# Reading a nanobody interface on a Rhodococcus anti-sigma factor

An aspartate sits on a helix of the Rhodococcus anti-sigma factor, its negative charge next to a patch of leucines and isoleucine. What should a nanobody offer such a surface? Every structure and binding effect described here is computed, and none has been measured.

Target sequence: MPSAPEPEPGGAGIPTTLSVPALHAQLPVVRMLTEMVAMHSGCTLDQVSDLKLAVDQICTLLIDAAAPASEITCRFHGGREVFDIEVTATTVRPWRPAPDSLDWRIVELLADTVSASETPSPNGETAESTVKLSIGMPA

Starting nanobody: QVQLQESGGGLVQAGGSLRLSCAASGNTESMRAMGWYRQAPGKEREFVAAISRSGRTIYADSVKGRFTISRDNAKNTVYLQMNSLKPEDTAVYYCASFPEKYWGQGTQVTVSS

Here is the predicted structure of the unmutated complex.
Amino acid sequence: MPSAPEPEPGGAGIPTTLSVPALHAQLPVVRMLTEMVAMHSGCTLDQVSDLKLAVDQICTLLIDAAAPASEITCRFHGGREVFDIEVTATTVRPWRPAPDSLDWRIVELLADTVSASETPSPNGETAESTVKLSIGMPA
Amino acid sequence: QVQLQESGGGLVQAGGSLRLSCAASGNTESMRAMGWYRQAPGKEREFVAAISRSGRTIYADSVKGRFTISRDNAKNTVYLQMNSLKPEDTAVYYCASFPEKYWGQGTQVTVSS
Repeated sequence: MPSAPEPEPGGAGIPTTLSVPALHAQLPVVRMLTEMVAMHSGCTLDQVSDLKLAVDQICTLLIDAAAPASEITCRFHGGREVFDIEVTATTVRPWRPAPDSLDWRIVELLADTVSASETPSPNGETAESTVKLSIGMPA
Repeated sequence: QVQLQESGGGLVQAGGSLRLSCAASGNTESMRAMGWYRQAPGKEREFVAAISRSGRTIYADSVKGRFTISRDNAKNTVYLQMNSLKPEDTAVYYCASFPEKYWGQGTQVTVSS
């Protein structure tokens, strides 16, 4: 019989998911969880500050486009080499980031990779819109 | 409240260099990212460069390779090293912080041909 698994040392994180109403008033909760997960995953204080700003900007953009009474979901994963954040909301169509806007340019500043995608609903009136970002972590 | 104070502007000949500074004071904990914008006569204010707290940078295409943004977090100061200056770089340069979008009063840069 294999022994019970040992806790994994450093580097590898447990995925954490947070869903809240898509409201600006919920951003403090999102920022607090971002900080806690990023610090647990070994991000520096300056990286934590950058990630909190990135999440704040992404959530603001998605909440501004969110369908009424919808939720915003944040998924965090700290790997050994990469820290990932994925933010998803139900948005009215058409939603897309404005690539030359200051708001989106700031998101691009704060991560190594950023992408946005959407999957339209069957009736075409809304979409599931996702923004993914990642930063590299020192080895 | 955050106050931003620019310095280092002036008159310089084309091909020359200037270094701008932006010192922040007040409740600087809110300062996550900082950057520079500029406004030439008769034009809209445009983005120049930004730097994150961890040192990530982005630049407008028109200044890439000529301008370098840097910061000293201990002094709450951001710098813009401007090399190979051209007359089209003539503008008032504004320091800004994010996300609250605080602005400085601006410093004039004039590049003569």

Numbering runs sequentially along each chain, without an antibody scheme. The aspartate is target D50, and it faces the binder's CDR2 loop. Every mutation is in the binder, and each variant is compared with its parent, the best design up to that point.

## R56Y

What happens when tyrosine replaces this CDR2 arginine?

Result: Predicted binding is reduced. R56 forms a salt bridge with target D112 and lies against L109, L110 and A111. Tyrosine hydrogen-bonds to D112 but leaves L109, and a neutral hydroxyl is probably a poor substitute for a positive charge.

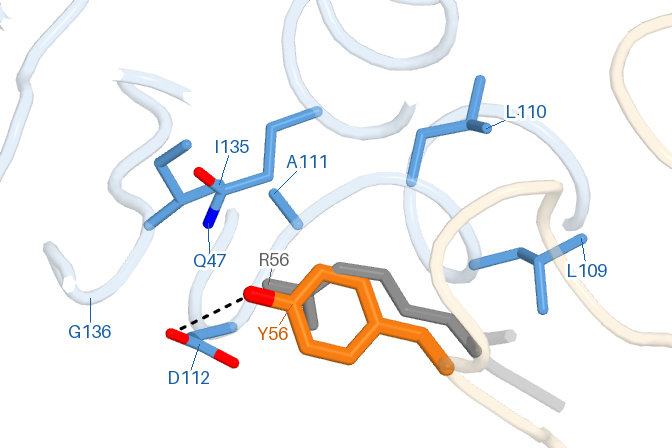
R56Y near target L109 and D112, with the old side chain gray, the new one orange and the target blue. Here and below, any dashes link polar atoms that lie close in one sampled model; the text follows the consensus of the predictions, so the two can differ.

## A50M, S52T and R56E

How does CDR2 respond to A50M, S52T and R56E together?

Result: The modelled interface deteriorates sharply, with no reliable placement of the binder. In the parent, A50 grazes target L109 and S52 hydrogen-bonds to target D50. Added bulk may crowd them, and glutamate at 56 may repel D112, but the effects cannot be separated.

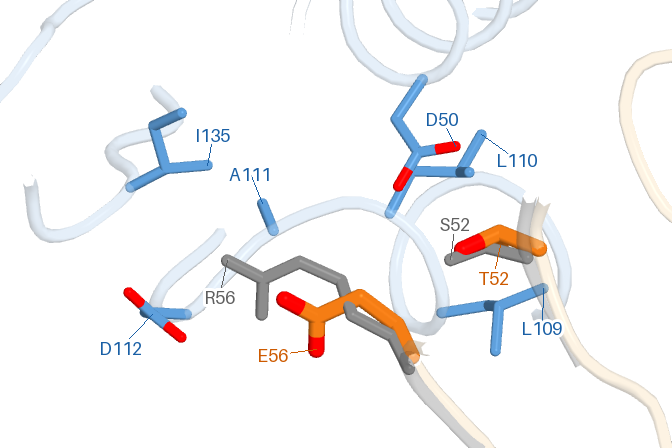
R56E and S52T laid onto the parent's pose, near target D50 and D112.

## R32A and R53A

What if arginines 32 in CDR1 and 53 in CDR2 both become alanine?

Result: Predicted binding is improved, and this variant becomes the parent. A32 keeps its contact with target L53 and adds S49. Binder A53 gives up the salt bridge to D46 but retains the backbone hydrogen bond to D50. Shorter side chains may let the loops settle more comfortably, though neither mutation is tested alone.

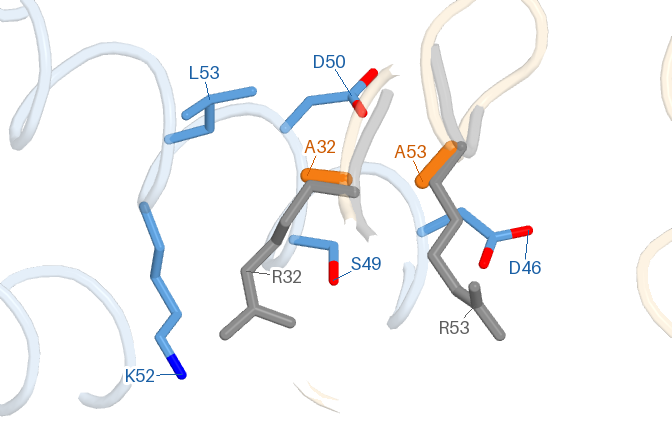
R32A and R53A beside target D46, S49, D50 and L53.

## S54F and R56D

What do an aromatic ring and an acid do in CDR2?

Result: The pair is predicted to destabilize the complex severely, leaving its arrangement uncertain. Phenylalanine lacks the hydroxyl that S54 offers target D50, and aspartate puts a negative charge where R56 pairs with D112. Either could be responsible.

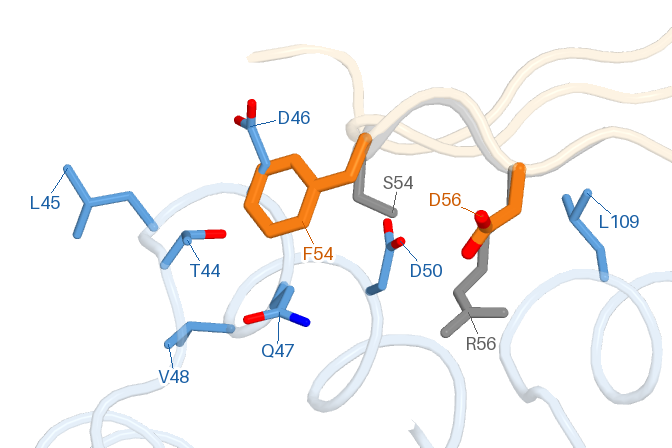
S54F and R56D laid onto the parent's pose, near target D46, Q47 and D50.

## S52T and S54R

Suppose the CDR2 serines become threonine and arginine. What follows?

Result: Predicted binding is greatly reduced, and no dependable pose emerges. Both serines hydrogen-bond to target D50. Arginine seems a natural partner for an acid, but its length, or the added branch at 52, may not suit this close approach.

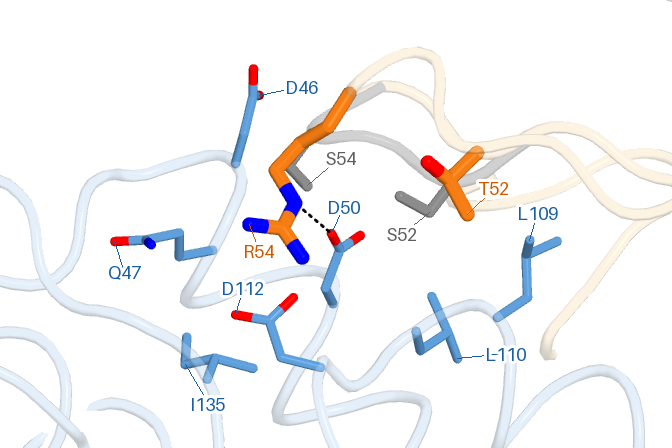
S52T and S54R near target D46, Q47 and D50.

## S52L, S54K and P99F

How do leucine and lysine at those serines fare, with P99F in CDR3?

Result: The modelled interface deteriorates badly, and the binder's position is unresolved. The hydroxyls serving target D50 are gone, and a large ring replaces the proline beside target L53. Lost hydrogen bonds and crowding are both plausible causes.

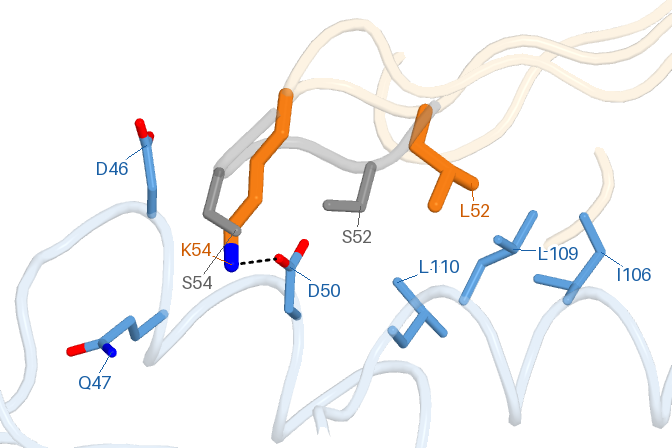
S52L and S54K near target D50, L109 and L110.

## I58L

Does moving a single branch on this CDR2 side chain matter?

Result: I58L is predicted to stabilize the complex and is carried forward. Isoleucine touches only target L109, whereas leucine also reaches R105 and E108. Binder R56 trades packing on L109 for a hydrogen bond to its backbone. Branching farther from the main chain apparently fits this helix better.

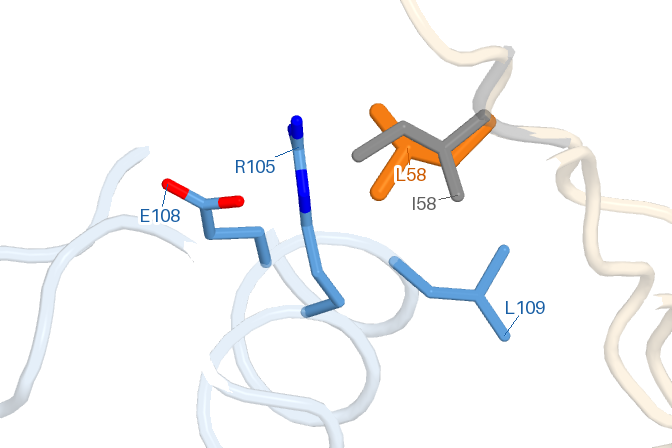
I58L beside target R105, E108 and L109.

## A33L

What does a larger hydrophobic residue do at this CDR1 position?

Result: Predicted binding is essentially unchanged, so the parent stays. Alanine only brushes target L53 and L109, while leucine packs against them and I106. Elsewhere, binder Y37 loses target L102 and binder F47 moves from R105 to L102, so gains and losses may cancel.

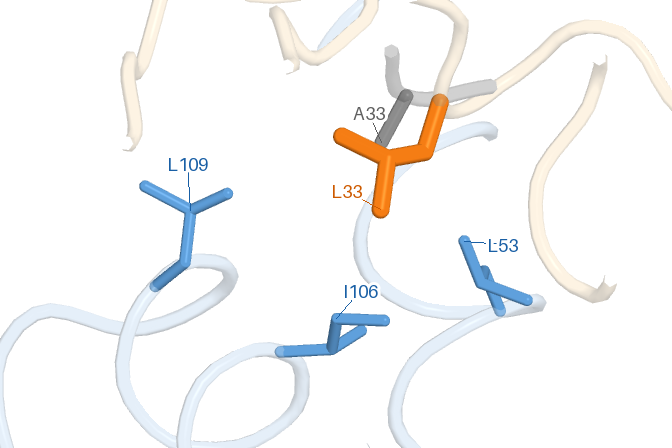
A33L among target L53, I106 and L109.

## A32I

And what about isoleucine at the neighboring CDR1 position?

Result: The modelled interface is about as good as before, and the mutation is not kept. Isoleucine meets target S49 and L53 just as alanine does, so its extra carbons find no new partner.

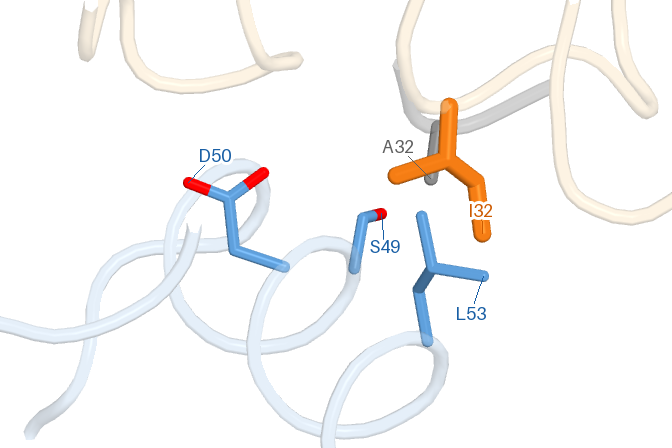
A32I beside target S49, D50 and L53.

## S52N, A53K and K101H

What comes of S52N and A53K in CDR2, plus K101H in CDR3?

Result: Predicted binding is reduced. N52 still hydrogen-bonds to target D50, but K53 has no lasting contact, and binder S54 loses its hold on D50 and Q47. H101 touches target L102 and replaces the salt bridge to D103 with a hydrogen bond. Either the disturbed CDR2 loop or the lost charge pair could explain the decline.

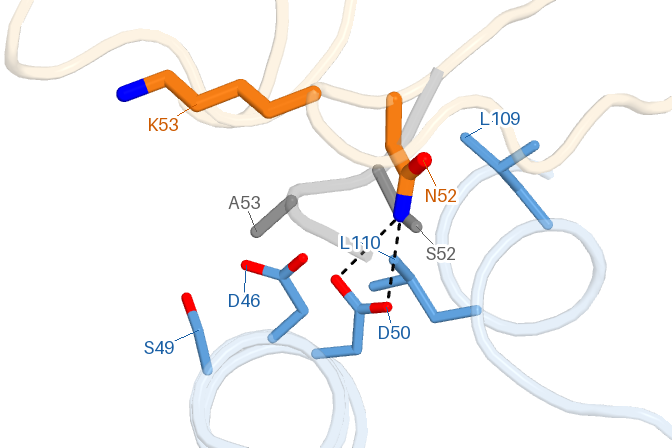
S52N and A53K near target D46, D50 and L109.

## K101S

What if only this CDR3 lysine changes, to serine?

Result: K101S is predicted to destabilize the complex. The salt bridge to target D103 disappears, and serine finds no steady partner. Binder R56 also loses hydrogen bonds to the backbone of target L109 and A111, so the cost may extend beyond CDR3.

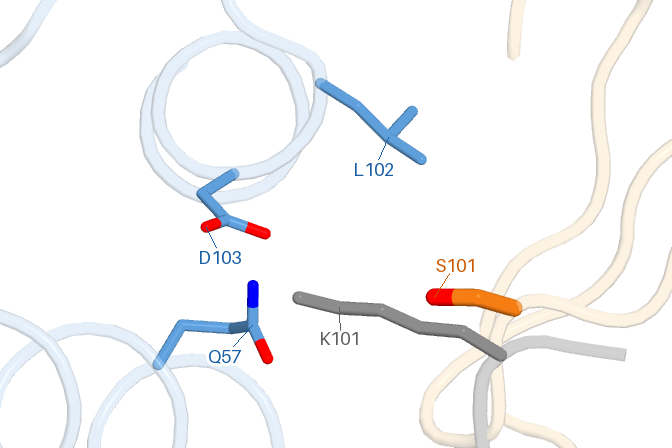
K101S near target Q57, L102 and D103.

## A33I, R56W and L58I

How do isoleucines at 33 in CDR1 and 58 in CDR2 combine with tryptophan at 56?

Result: Predicted binding is strongly reduced, with no trustworthy pose. Tryptophan cannot reproduce the salt bridge to target D112, and L58I reverses an earlier gain. The contribution of A33I, near target L53 and L109, is unknown.

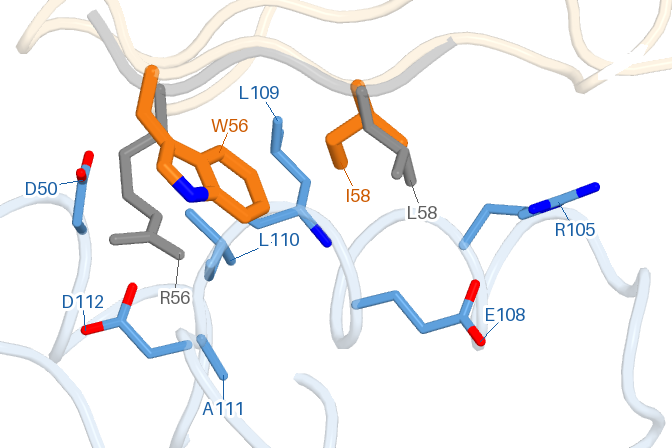
R56W and L58I laid onto the parent's pose, near target R105, L109 and D112.

## M31L, A33L and S54T

What happens when M31L and A33L in CDR1 accompany S54T in CDR2?

Result: The modelled interface improves, and all three mutations pass into the new parent. M31 skims target S49, whereas L31 makes no steady contact. L33 again packs against target L53, I106 and L109. T54 preserves the serine's contacts with D46, Q47 and D50, and binder R56 gains a salt bridge to D50. Since A33L alone makes little difference, the gain probably involves one of the other mutations or the combination.

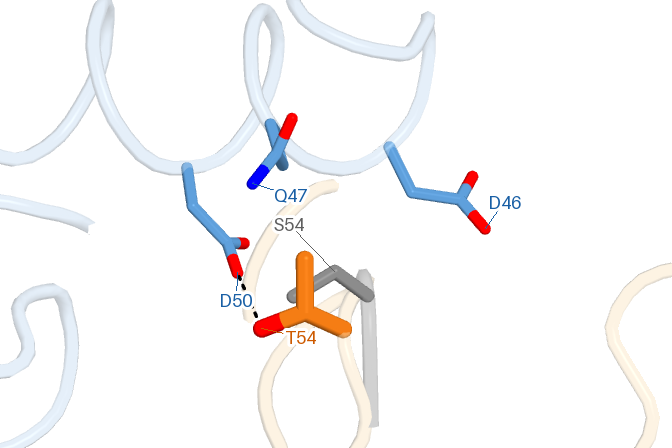
S54T beside target D46, Q47 and D50.

## A32N and T54F

What if CDR1 gains an amide while CDR2 gains a ring?

Result: The modelled interface deteriorates markedly. N32 adds hydrogen bonds to target S49 and D50, but F54 loses the side-chain bond to D50. Binder N73 also releases target D46, and F98 leaves I106. The missing hydroxyl is a likely culprit, though it is not isolated here.

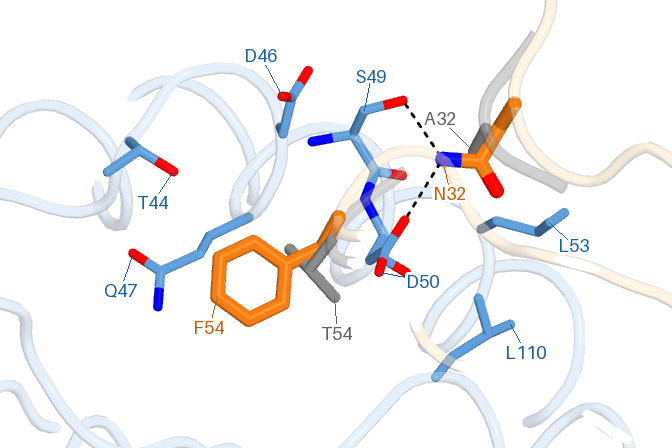
A32N and T54F near target D46, S49, D50 and L53.

## R56V and P99T

How do valine in CDR2 and threonine in CDR3 perform?

Result: Together they are predicted to destabilize the complex greatly. V56 retains only target L109, losing the salt bridges to D50 and D112 and the packing on L110 and A111. Position 99 stays marginal beside target L53, which points toward R56V as the main cause.

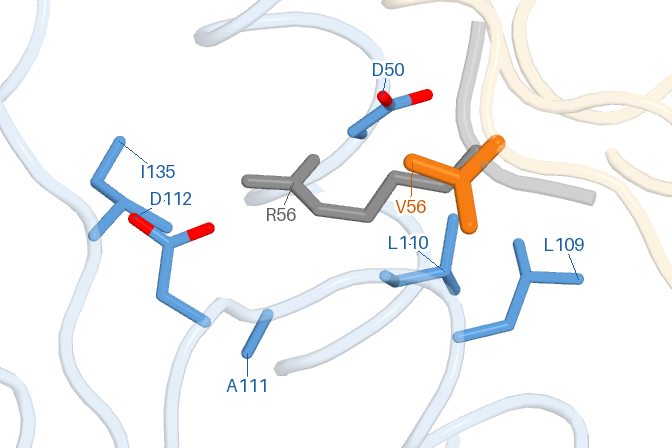
R56V near target D50, L109 and D112.

## T57R, Y59R and F98Y

What do arginines at 57 and 59 in CDR2 do alongside F98Y in CDR3?

Result: Predicted binding is reduced. Position 57 still only grazes target L109, and 59 keeps its backbone hydrogen bond to target R105. Y98 adds target L53 to its I106 contact, while binder L33 loses L109 and R56 loses L110. These small shifts do not clearly explain the decline.

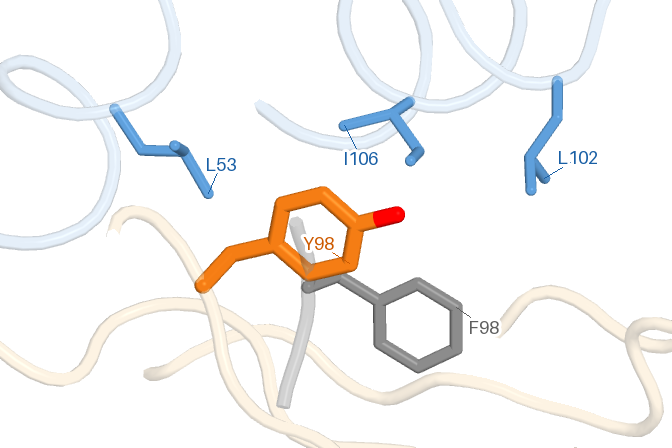
F98Y near target L53, L102 and I106.

## S52N

What does asparagine at this CDR2 position do on its own?

Result: Predicted binding is sharply reduced. N52 keeps the hydrogen bond to target D50 and adds another to the L109 backbone. Binder R56, however, loses its D50 salt bridge and L110 packing while gaining backbone bonds. The larger residue may displace the arginine, a reminder that new hydrogen bonds need not help.

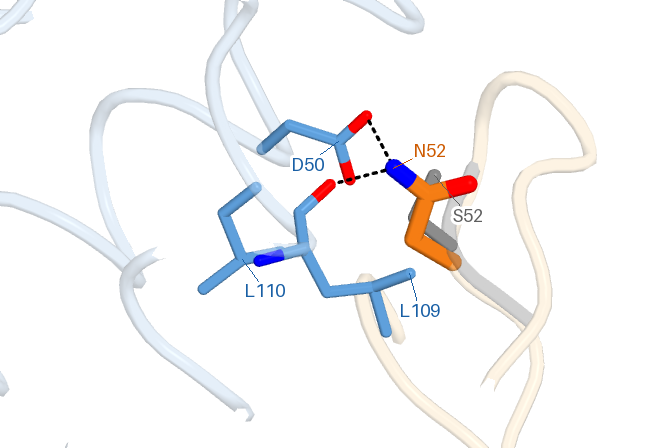
S52N beside target D50, L109 and L110.

## A32L, L33N and R56N

What follows from A32L and L33N in CDR1 with R56N in CDR2?

Result: The modelled interface deteriorates, and the binder shifts. L32 loses target S49 and L53, while polar N33 only brushes the hydrophobic patch. N56 bonds to the L109 backbone but forms no salt bridge, and binder S52 lets go of D50. New framework contacts with target D100, L102 and R105 apparently do not compensate.

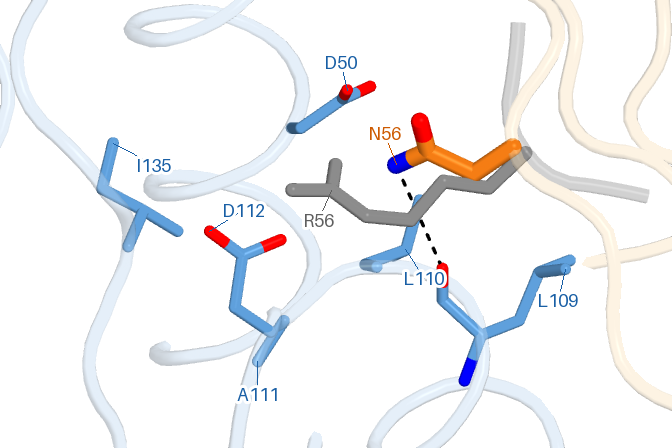
R56N near target D50, L109 and D112.

## What this target wants

The best design carries M31L, R32A, A33L, R53A, S54T and I58L. Its predicted binding is greatly improved over the start, and its interface is modelled with confidence.

Final nanobody: QVQLQESGGGLVQAGGSLRLSCAASGNTESLALMGWYRQAPGKEREFVAAISATGRTLYADSVKGRFTISRDNAKNTVYLQMNSLKPEDTAVYYCASFPEKYWGQGTQVTVSS

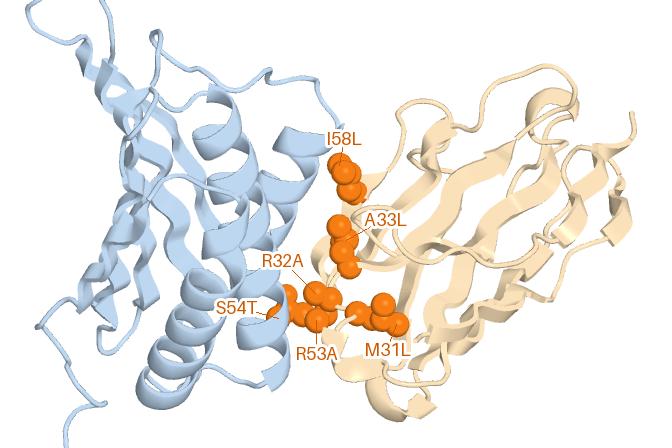
The final complex, with the target pale blue, the binder pale orange and the changed side chains as orange spheres.

The predictions favor a compact CDR2 around target D50, with serine at 52, alanine at 53 bonding through its backbone, and threonine or serine at 54. They also favor arginine at 56, which pairs with D50 and D112 while lying along L109 to A111. Every variant that replaces it fares worse.

Hydrophobic side chains suit the neighboring surface. Binder L33 and F98 cover the patch formed by target L53, I106 and L109, framework F47 meets L102, and leucine is preferred to isoleucine at 58, beside R105 and L109. Alanine suffices at 32. Lysine is favored over serine at 101, although its salt bridge to D103 is not among the final contacts.

The predictions argue against enlarging 52, placing long or aromatic side chains at 54, and giving up the positive charge at 56, even in exchange for new contacts.